# Mutating an antibody Fv against a glyoxalase-like protein

The target is a glyoxalase-like domain-containing protein from Actinomycetes, possibly a single domain of it. All structures and outcomes here are computational predictions, untested in the laboratory.

Target sequence: MRLVWVLDTCDAERLAVFWGAALGYERDEADPPYIFLRDPGGLRPDLILQDVPEPKTGKNRMHLDIVVEDLHGEVSRLIGLGAVQRCAPVAEVNGGRLVVMADPEGNEFCVVREATFPEPVPATAKADG

Starting Fv: VH: QVQLQQSGAELVKPGASVKLSCKASGYNRYMKLIYWVKQRPGQGLEWIGEINRESGDTNFNEKFKSKATLTVDKSSSTAYMQLSSLTSEDSAVYYCTRGSSFAYWGQGTLVTVSA VL: DIQMTQSPASLSVSVGETVTITCRASENIDSILAWYQQKQGKSPQLLVYAATKLLDGVPSRFSGSGSGTQYSLKINSLQSEDFGSYYCQHLLRLPPTFGGGTKLEIK

Folding the sequences together gives this model.
């Protein structure tokens, strides 16, 4: 069994430029309506972009998390590639942090810094105890 | 870069057979099929069949099932089509093509069947 | 088999005119249709895939439209390099049959 991601898009060329640079993936020869992005290290699943006629009409019900140590640096890099930041950084209950992003076509994904230790609960959160 | 290089023109007699070649380069792992298309002079395009270059599996248009045989040589990345029992109706340009939307075409091989 | 009926079979037009070529499928093909241009003495070349998507590098004067069983290729403001033959093809299932072609000639 092998896992492959497929992302429907109205402009596979534009999204290939973004996701190729965002993930450090290499592009094989196109096969319209498909463009194939491959992890050159062979460890992460292929990402296939598929041209479709219908536009995105709602929030994606599945999304990628890009897990990094330097959250702010990665968010800044992705904005430079054409991503849009959708929220301020959000602290997770487990002590990690995330930022919701969108690609140039509005497909949501997250940039995540995982917790190594639980973060302390803010003092204001415990006052009702 | 995907490229398809076909063998040269053939002049053959009725009743004979001919074997055409199509050498393919520049593939990704998702483009395994090679298709064959016939075009008679001044006529339209007809899909003959397909072969999977890795498995050797084939599918044919029923019209051509008894006329054409498709094979591959994986070591040279070359697909072959043999046409048997040639008649004047087989005089045509034969193309090999690739891609889910037939985006890549060879230059064509002219076959002329002449008494 | 899915039958593809293409019209007109030929057309004489002048540079600068607008041309529409139609293709009817005998059953719904869900926009899984391609258009090809073939210039004299050359291999066919893909212009449009998925009924409406223009291949990169194809001039914007070309457009594909349609759904279900009815599809069209439109060429606005025809140029001298546009003369040749045009074919549609469904790609829904085997056999992926072509339309009969349209020969576009200079008037």
């Amino acid at each position: 069994m092998r896992l492959v991601w497929v992302l429907d898009t109205c402009d596979a060329e534009r999204l290939a430029v973004f996701w190729g640079a965002a993930l450090g993936y290499e592009r094989d020869e196109a096969d319209p309506p498909y463009i194939f992005l491959r992890d050159p290290g062979g460890l992460r699943p292929d990402l296939i972009l598929q041209d479709v006629p219908e536009p995105k009409t709602g929030k994606n019900r599945m999304h990628l998390d890009i897990v990094v140590e330097d959250l702010h640096g990665e968010v800044s890099r992705l904005i430079g590639l054409g991503a849009v930041q959708r929220c301020a950084p959000v602290a997770e209950v487990n002590g990690g942090r995330l930022v919701v992003m969108a690609d140039p076509e509005g497909n949501e994904f997250c940039v995540v810094r995982e917790a190594t230790f639980p973060e302390p609960v803010p003092a204001t959160a415990k006052a009702d105890g | 870069q995907v490229q398809l290089q076909q063998s040269g023109a053939e002049l053959v007699k009725p009743g004979a057979s001919v074997k055409l070649s199509c050498k393919a380069s520049g593939y990704n792992r998702y483009m395994k099929l090679i298709y064959w298309v016939k075009q008679r002079p001044g006529q339209g395009l007809e899909w003959i069949g397909e072969i999977n270059r890795e498995s050797g599996d084939t599918n044919f248009n029923e019209k051509f099932k008894s006329k054409a045989t498709l094979t591959v040589d994986k070591s040279s990345s070359t697909a072959y089509m043999q046409l048997s029992s040639l008649t004047s109706e087989d005089s045509a340009v034969y193309y090999c093509t690739r891609g889910s939307s037939f985006a890549y075409w060879g230059q064509g091989t002219l076959v002329t069947v002449s008494a | 088999d899915i039958q593809m009926t293409q019209s007109p079979a030929s057309l004489s037009v002048s540079v600068g005119e607008t041309v529409t070529i139609t293709c009817r499928a005998s059953e719904n093909i869900d926009s899984i249709l391609a258009w090809y241009q073939q210039k004299q003495g050359k291999s066919p070349q893909l212009l449009v895939y998925a009924a409406t998507k223009l291949l990169d590098g194809v001039p914007s004067r070309f457009s594909g439209s349609g759904s279900g069983t009815q599809y069209s290729l439109k060429i606005n403001s025809l140029q001298s390099e546009d003369f040749g033959s045009y074919y549609c093809q469904h790609l829904l299932r085997l056999p992926p049959t072509f339309g009969g072609g349209t020969k576009l000639e200079i008037k």

Heavy- and light-chain residues carry the prefixes H: and L:, and unprefixed residues are the target's. Numbering runs sequentially along each chain.

The starting design sits over the target's Glu29–Pro33 loop. In CDR-H3, H:Ser100 hydrogen-bonds to Asp31 and rests against Tyr34, while H:Ser101 bonds to the Pro32 backbone. CDR-H1 reaches Glu29, Phe36 and Asp46, and the light chain covers Pro32, Pro33 and Asp51. Each variant is compared with the reference, the best design so far.

## 1. H:30 and H:99

H:Tyr30Trp/H:Gly99Ala is expected to reduce affinity sharply. H:Tyr30 hydrogen-bonds to Arg2 and Asp46 and lies against Phe36 and Ile48, while H:Gly99 grazes Asp31. Both replacements are bulkier and may crowd the interface, but the variant cannot be placed reliably.

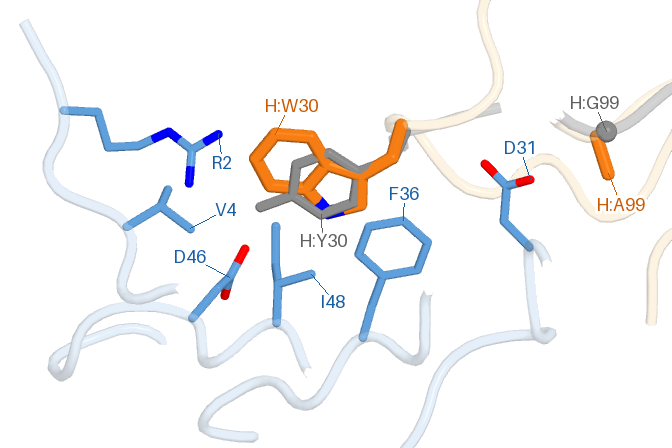
H:Tyr30Trp/H:Gly99Ala near Arg2, Asp31, Phe36 and Asp46, with old side chains gray, new ones orange and target residues blue. Here and below, any dashes link polar atoms that lie close in one sampled model; only those that persist from model to model count as bonds in the text.

## 2. H:99 and H:104

A large loss of affinity is expected from H:Gly99Asn/H:Tyr104Gly. It adds a side chain beside Asp31 and removes the tyrosine that hydrogen-bonds to the Ala30 backbone. With the pose uncertain, either could be responsible.

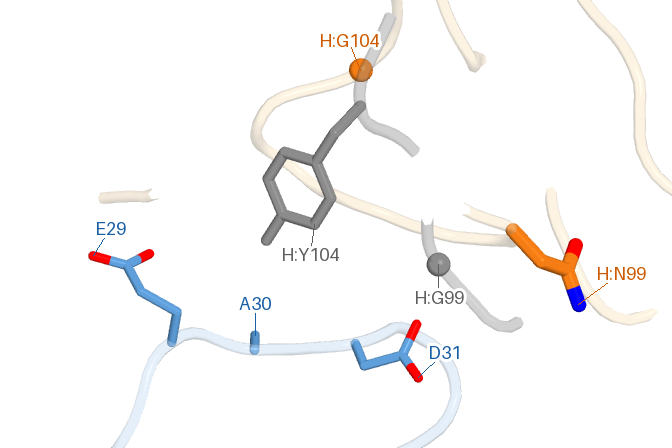
H:Gly99Asn/H:Tyr104Gly, overlaid on the reference pose, near Glu29, Ala30 and Asp31.

## 3. H:100 and L:55

H:Ser100Asn/L:Leu55Tyr is expected to reduce affinity. H:Ser100 holds Asp31 through both backbone and side chain, a geometry that a longer amide may not reproduce. L:Leu55 only brushes Pro32. The new contacts are unresolved.

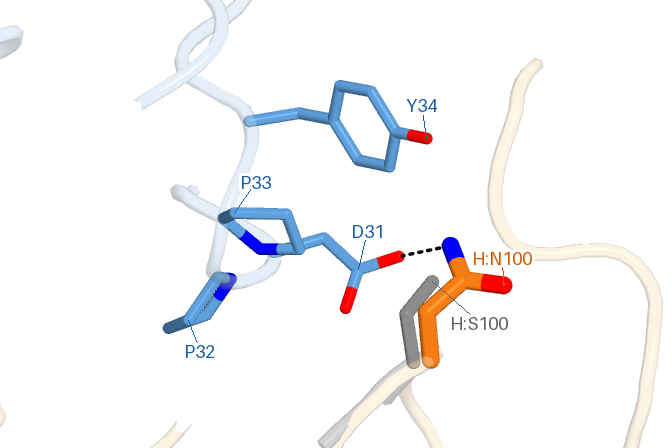
H:Ser100Asn with Asp31, Pro32 and Tyr34.

## 4. H:28 and H:31

Affinity is expected to fall with H:Asn28Val/H:Met31Glu, which has no dependable pose. Valine cannot make the asparagine's side-chain hydrogen bond to the Glu29 backbone. Glutamate brings negative charge to where methionine lies against Glu29 and Asp31, so repulsion is plausible.

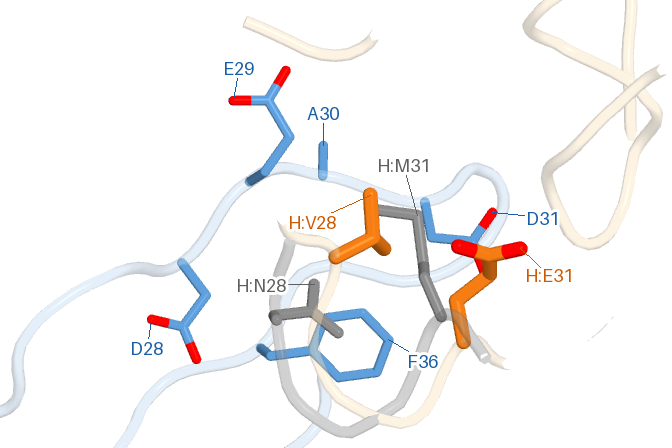
H:Asn28Val/H:Met31Glu beside Glu29, Asp31 and Phe36.

## 5. H:100 and L:49

H:Ser100Gln/L:Tyr49Arg is expected to reduce affinity. The framework residue L:Tyr49 lays its ring against Pro32 and Pro33 and hydrogen-bonds to Asp51. Arginine could complement that acid but lacks the ring, and glutamine may be too long for the serine's site. The model cannot settle where this variant sits.

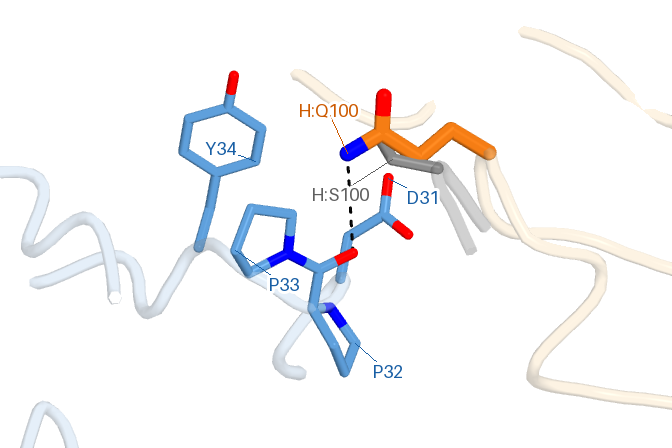
H:Ser100Gln with Asp31, Pro32 and Tyr34.

## 6. H:26, H:99 and H:100

For H:Gly26Met/H:Gly99Tyr/H:Ser100Leu, affinity is expected to drop steeply. H:Gly26 has no lasting target contact, but the other mutations add bulk beside Asp31 and remove the serine hydroxyl. No reliable pose emerges, perhaps because this spot has little room.

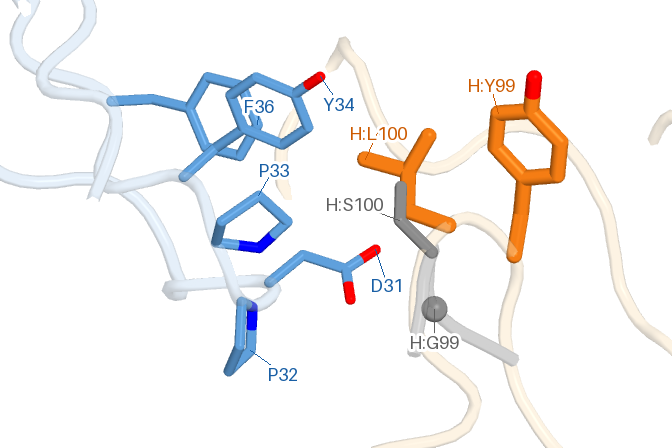
H:Gly99Tyr/H:Ser100Leu near Asp31, Tyr34 and Phe36.

## 7. H:33 and L:53

H:Leu33Val/L:Lys53Phe is expected to enhance affinity and becomes the reference. L:Lys53 hydrogen-bonds to the backbones of Cys10 and Val52, whereas phenylalanine packs against Cys10, Asp51, Val52 and Pro53. A rigid ring may suit this largely nonpolar patch better than a flexible, charged chain. H:33 stays off the target, though an indirect contribution remains possible.

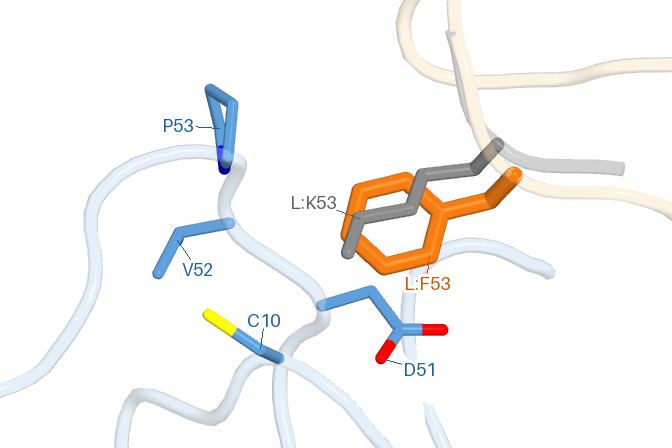
L:Lys53Phe with Cys10, Asp51, Val52 and Pro53.

## 8. H:56 and H:57

H:Gly56Ser/H:Asp57Glu is expected to leave affinity about the same. Neither CDR-H2 position engages the target before or after, and the mutations are not kept.

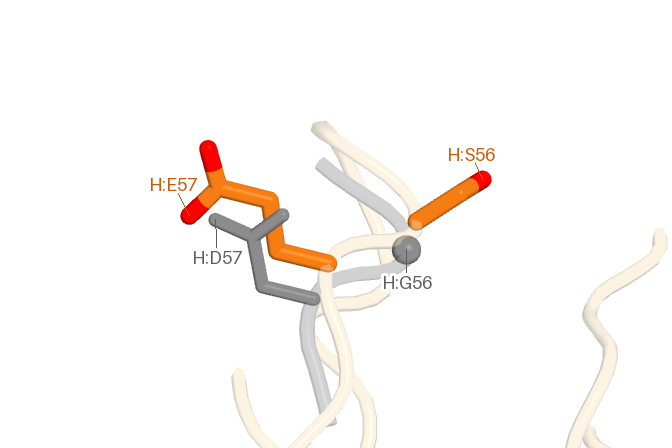
H:Gly56Ser/H:Asp57Glu, with no target residue close enough to draw.

## 9. H:28 and L:52

Enhanced affinity is expected from H:Asn28Tyr/L:Thr52Ile, and both mutations are carried forward. H:28 trades its hydrogen bond to the Glu29 backbone and its Phe36 contact for packing against Glu29. L:Ile52 reaches Pro53, which threonine did not steadily touch. Added packing probably helps, though the two contributions cannot be separated.

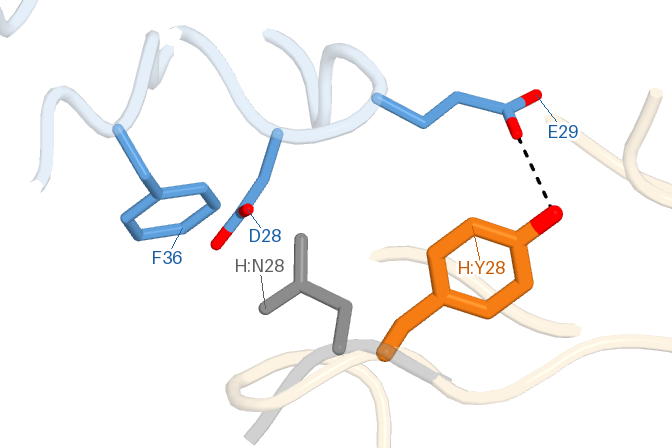
H:Asn28Tyr near Asp28, Glu29 and Phe36.

## 10. H:30 and L:53

H:Tyr30Phe/L:Phe53Arg is expected to reduce affinity greatly, and its placement is uncertain. H:30 loses the hydroxyl that bonds to Arg2 and Asp46, while L:53 swaps its ring for a charged chain at the Cys10–Val52 patch. Either loss could matter.

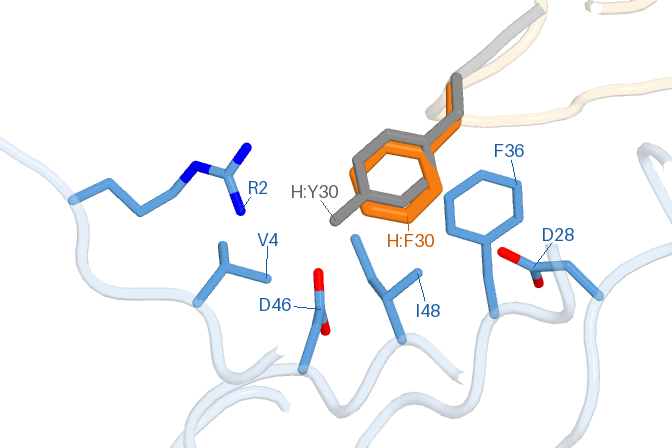
H:Tyr30Phe with Arg2, Phe36, Asp46 and Ile48.

## 11. H:30, H:52 and L:32

H:Tyr30His/H:Asn52Asp/L:Ile32Lys is expected to enhance affinity, making it the new reference. H:His30 gives up the contacts with Arg2, Asp46 and Ile48 but keeps Phe36, and both packs against and hydrogen-bonds to Asp28. A compact, polar ring seems to suit this acidic and aromatic site, although the other two mutations, neither in steady contact, may contribute. Meanwhile H:Val2 leaves Glu29, and H:Arg29 comes close to the like-charged Arg38.

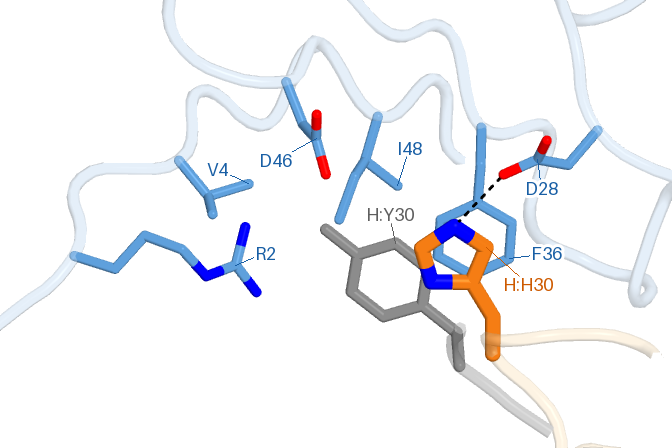
H:Tyr30His among Arg2, Asp28, Phe36 and Asp46.

## 12. H:28, H:104 and L:49

With H:Tyr28Phe/H:Tyr104Glu/L:Tyr49Asp, a severe loss of affinity is expected. H:28 keeps a ring, but acids replace both the tyrosine skimming Glu29 and Ala30 and the one bonded to Asp51. Charge repulsion is a reasonable guess, without a trustworthy pose to confirm it.

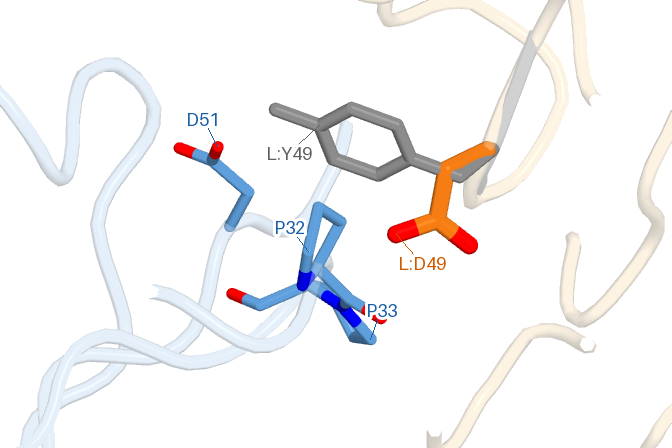
L:Tyr49Asp, overlaid on the reference pose, with Pro32, Pro33 and Asp51.

## 13. H:28 and H:99

H:Tyr28Phe/H:Gly99Ala is expected to reduce affinity. Phenylalanine still lies against Glu29, and alanine grazes Asp31 as glycine does, so the contacts do not explain the loss.

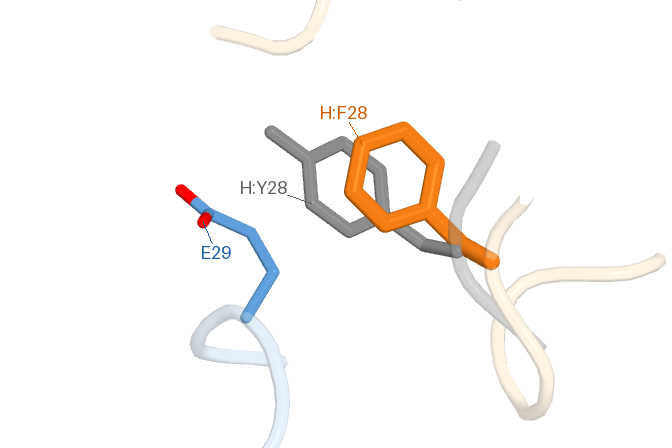
H:Tyr28Phe beside Glu29.

## 14. L:49, L:50 and L:53

Affinity is expected to fall sharply with L:Tyr49Arg/L:Ala50Met/L:Phe53Leu. Both rings around Asp51 disappear, and methionine adds bulk where alanine lightly touches Pro33, Asp51 and Pro53. The fit is probably disrupted, as no convincing pose is found.

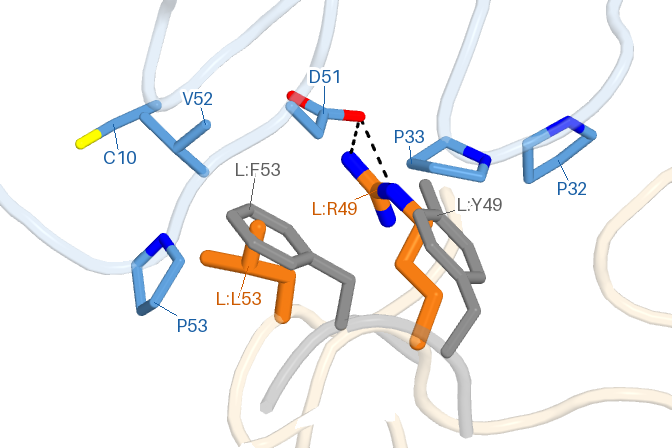
L:Tyr49Arg/L:Phe53Leu near Pro32, Pro33, Asp51 and Val52.

## 15. H:28, H:99 and H:101

H:Tyr28Trp/H:Gly99Gln/H:Ser101Arg is expected to reduce affinity substantially. All three residues grow, including the serine that bonds to the Pro32 backbone. The pose is unresolved, but crowding may outweigh any attraction between arginine and nearby acids.

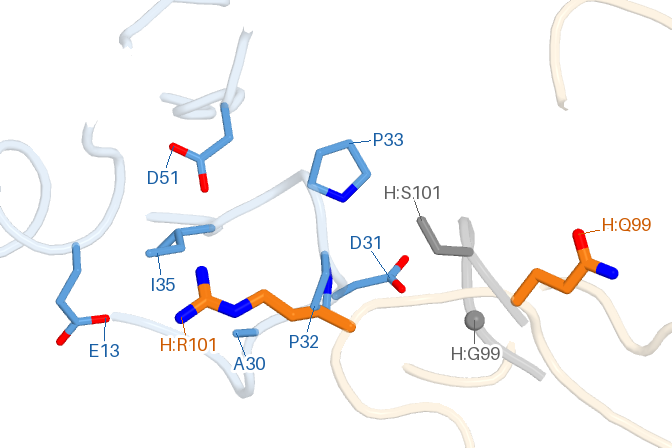
H:Gly99Gln/H:Ser101Arg, overlaid on the reference pose, near Asp31, Pro32 and Asp51.

## 16. L:49, L:52 and L:53

A large reduction in affinity is expected for L:Tyr49Trp/L:Ile52Asn/L:Phe53Met. Tryptophan lacks the hydroxyl that bonds to Asp51, asparagine puts a polar group by Pro53, and methionine replaces a flat ring. Each could spoil the fit, and the new contacts cannot be assigned.

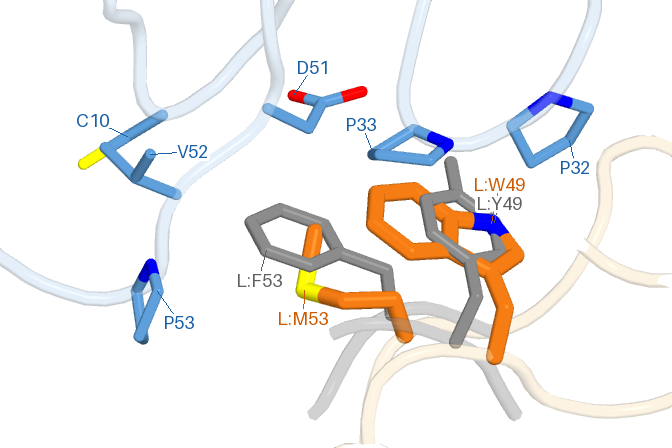
L:Tyr49Trp/L:Phe53Met with Pro33, Asp51, Val52 and Pro53.

## 17. L:49 and L:53

L:Tyr49Thr/L:Phe53Leu is expected to reduce affinity strongly. Threonine still touches Pro32 and Pro33 but loses Asp51, while leucine keeps Asp51 and Val52 but loses Cys10 and Pro53. L:Ser31 also leaves Pro53. New packing of H:Tyr104 against Glu29 and L:Leu55 against Pro32 apparently cannot make up for the rings' reach.

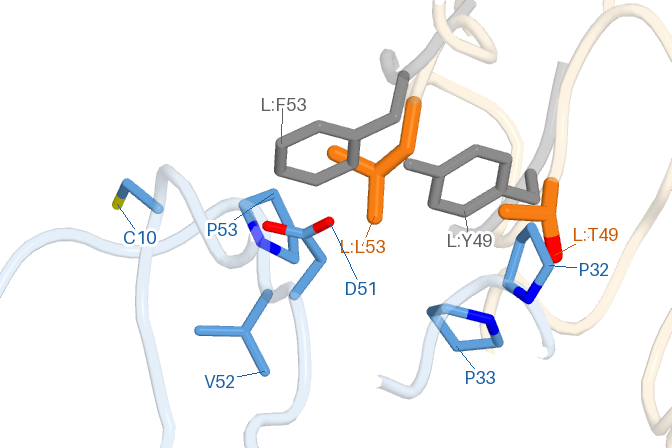
L:Tyr49Thr/L:Phe53Leu with Cys10, Pro33, Asp51 and Pro53.

## What the target wants

The best design is variant 11, which accumulates H:Asn28Tyr/H:Tyr30His/H:Leu33Val/H:Asn52Asp/L:Ile32Lys/L:Thr52Ile/L:Lys53Phe. Its affinity is expected to be far higher than the starting design's, and its interface is predicted with moderate confidence.

Final Fv: VH: QVQLQQSGAELVKPGASVKLSCKASGYYRHMKVIYWVKQRPGQGLEWIGEIDRESGDTNFNEKFKSKATLTVDKSSSTAYMQLSSLTSEDSAVYYCTRGSSFAYWGQGTLVTVSA VL: DIQMTQSPASLSVSVGETVTITCRASENIDSKLAWYQQKQGKSPQLLVYAAIFLLDGVPSRFSGSGSGTQYSLKINSLQSEDFGSYYCQHLLRLPPTFGGGTKLEIK

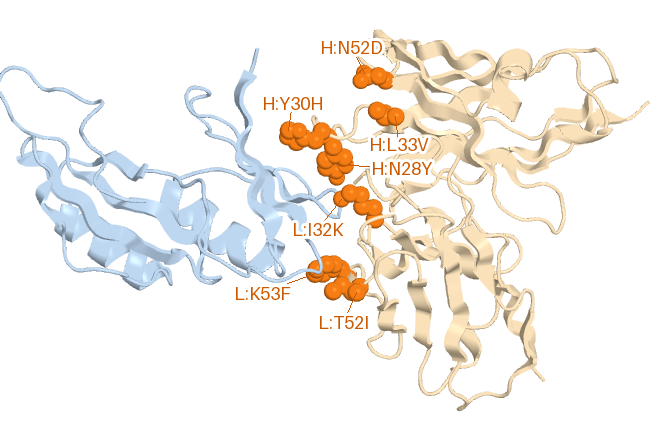
The final complex, with the target pale blue, the binder pale orange and mutated side chains as orange spheres.

Every variant combines mutations, so preferences at single positions are inferences. On the light chain, the predictions favor tyrosine at L:49, spanning Pro32, Pro33 and Asp51, phenylalanine at L:53 over Cys10 and Asp51–Pro53, and nonpolar isoleucine at L:52 against Pro53.

In CDR-H3 they favor small residues: glycine at H:99, with serines at H:100 and H:101 bonding to Asp31 and the Pro32 backbone. In CDR-H1 they favor tyrosine at H:28 against Glu29, histidine at H:30 between Asp28 and Phe36, and uncharged methionine at H:31 against Asp31.

The predictions argue against enlarging H:99–H:101, placing acids near Glu29, Asp31 or Asp51, and replacing L:Tyr49 or L:Phe53.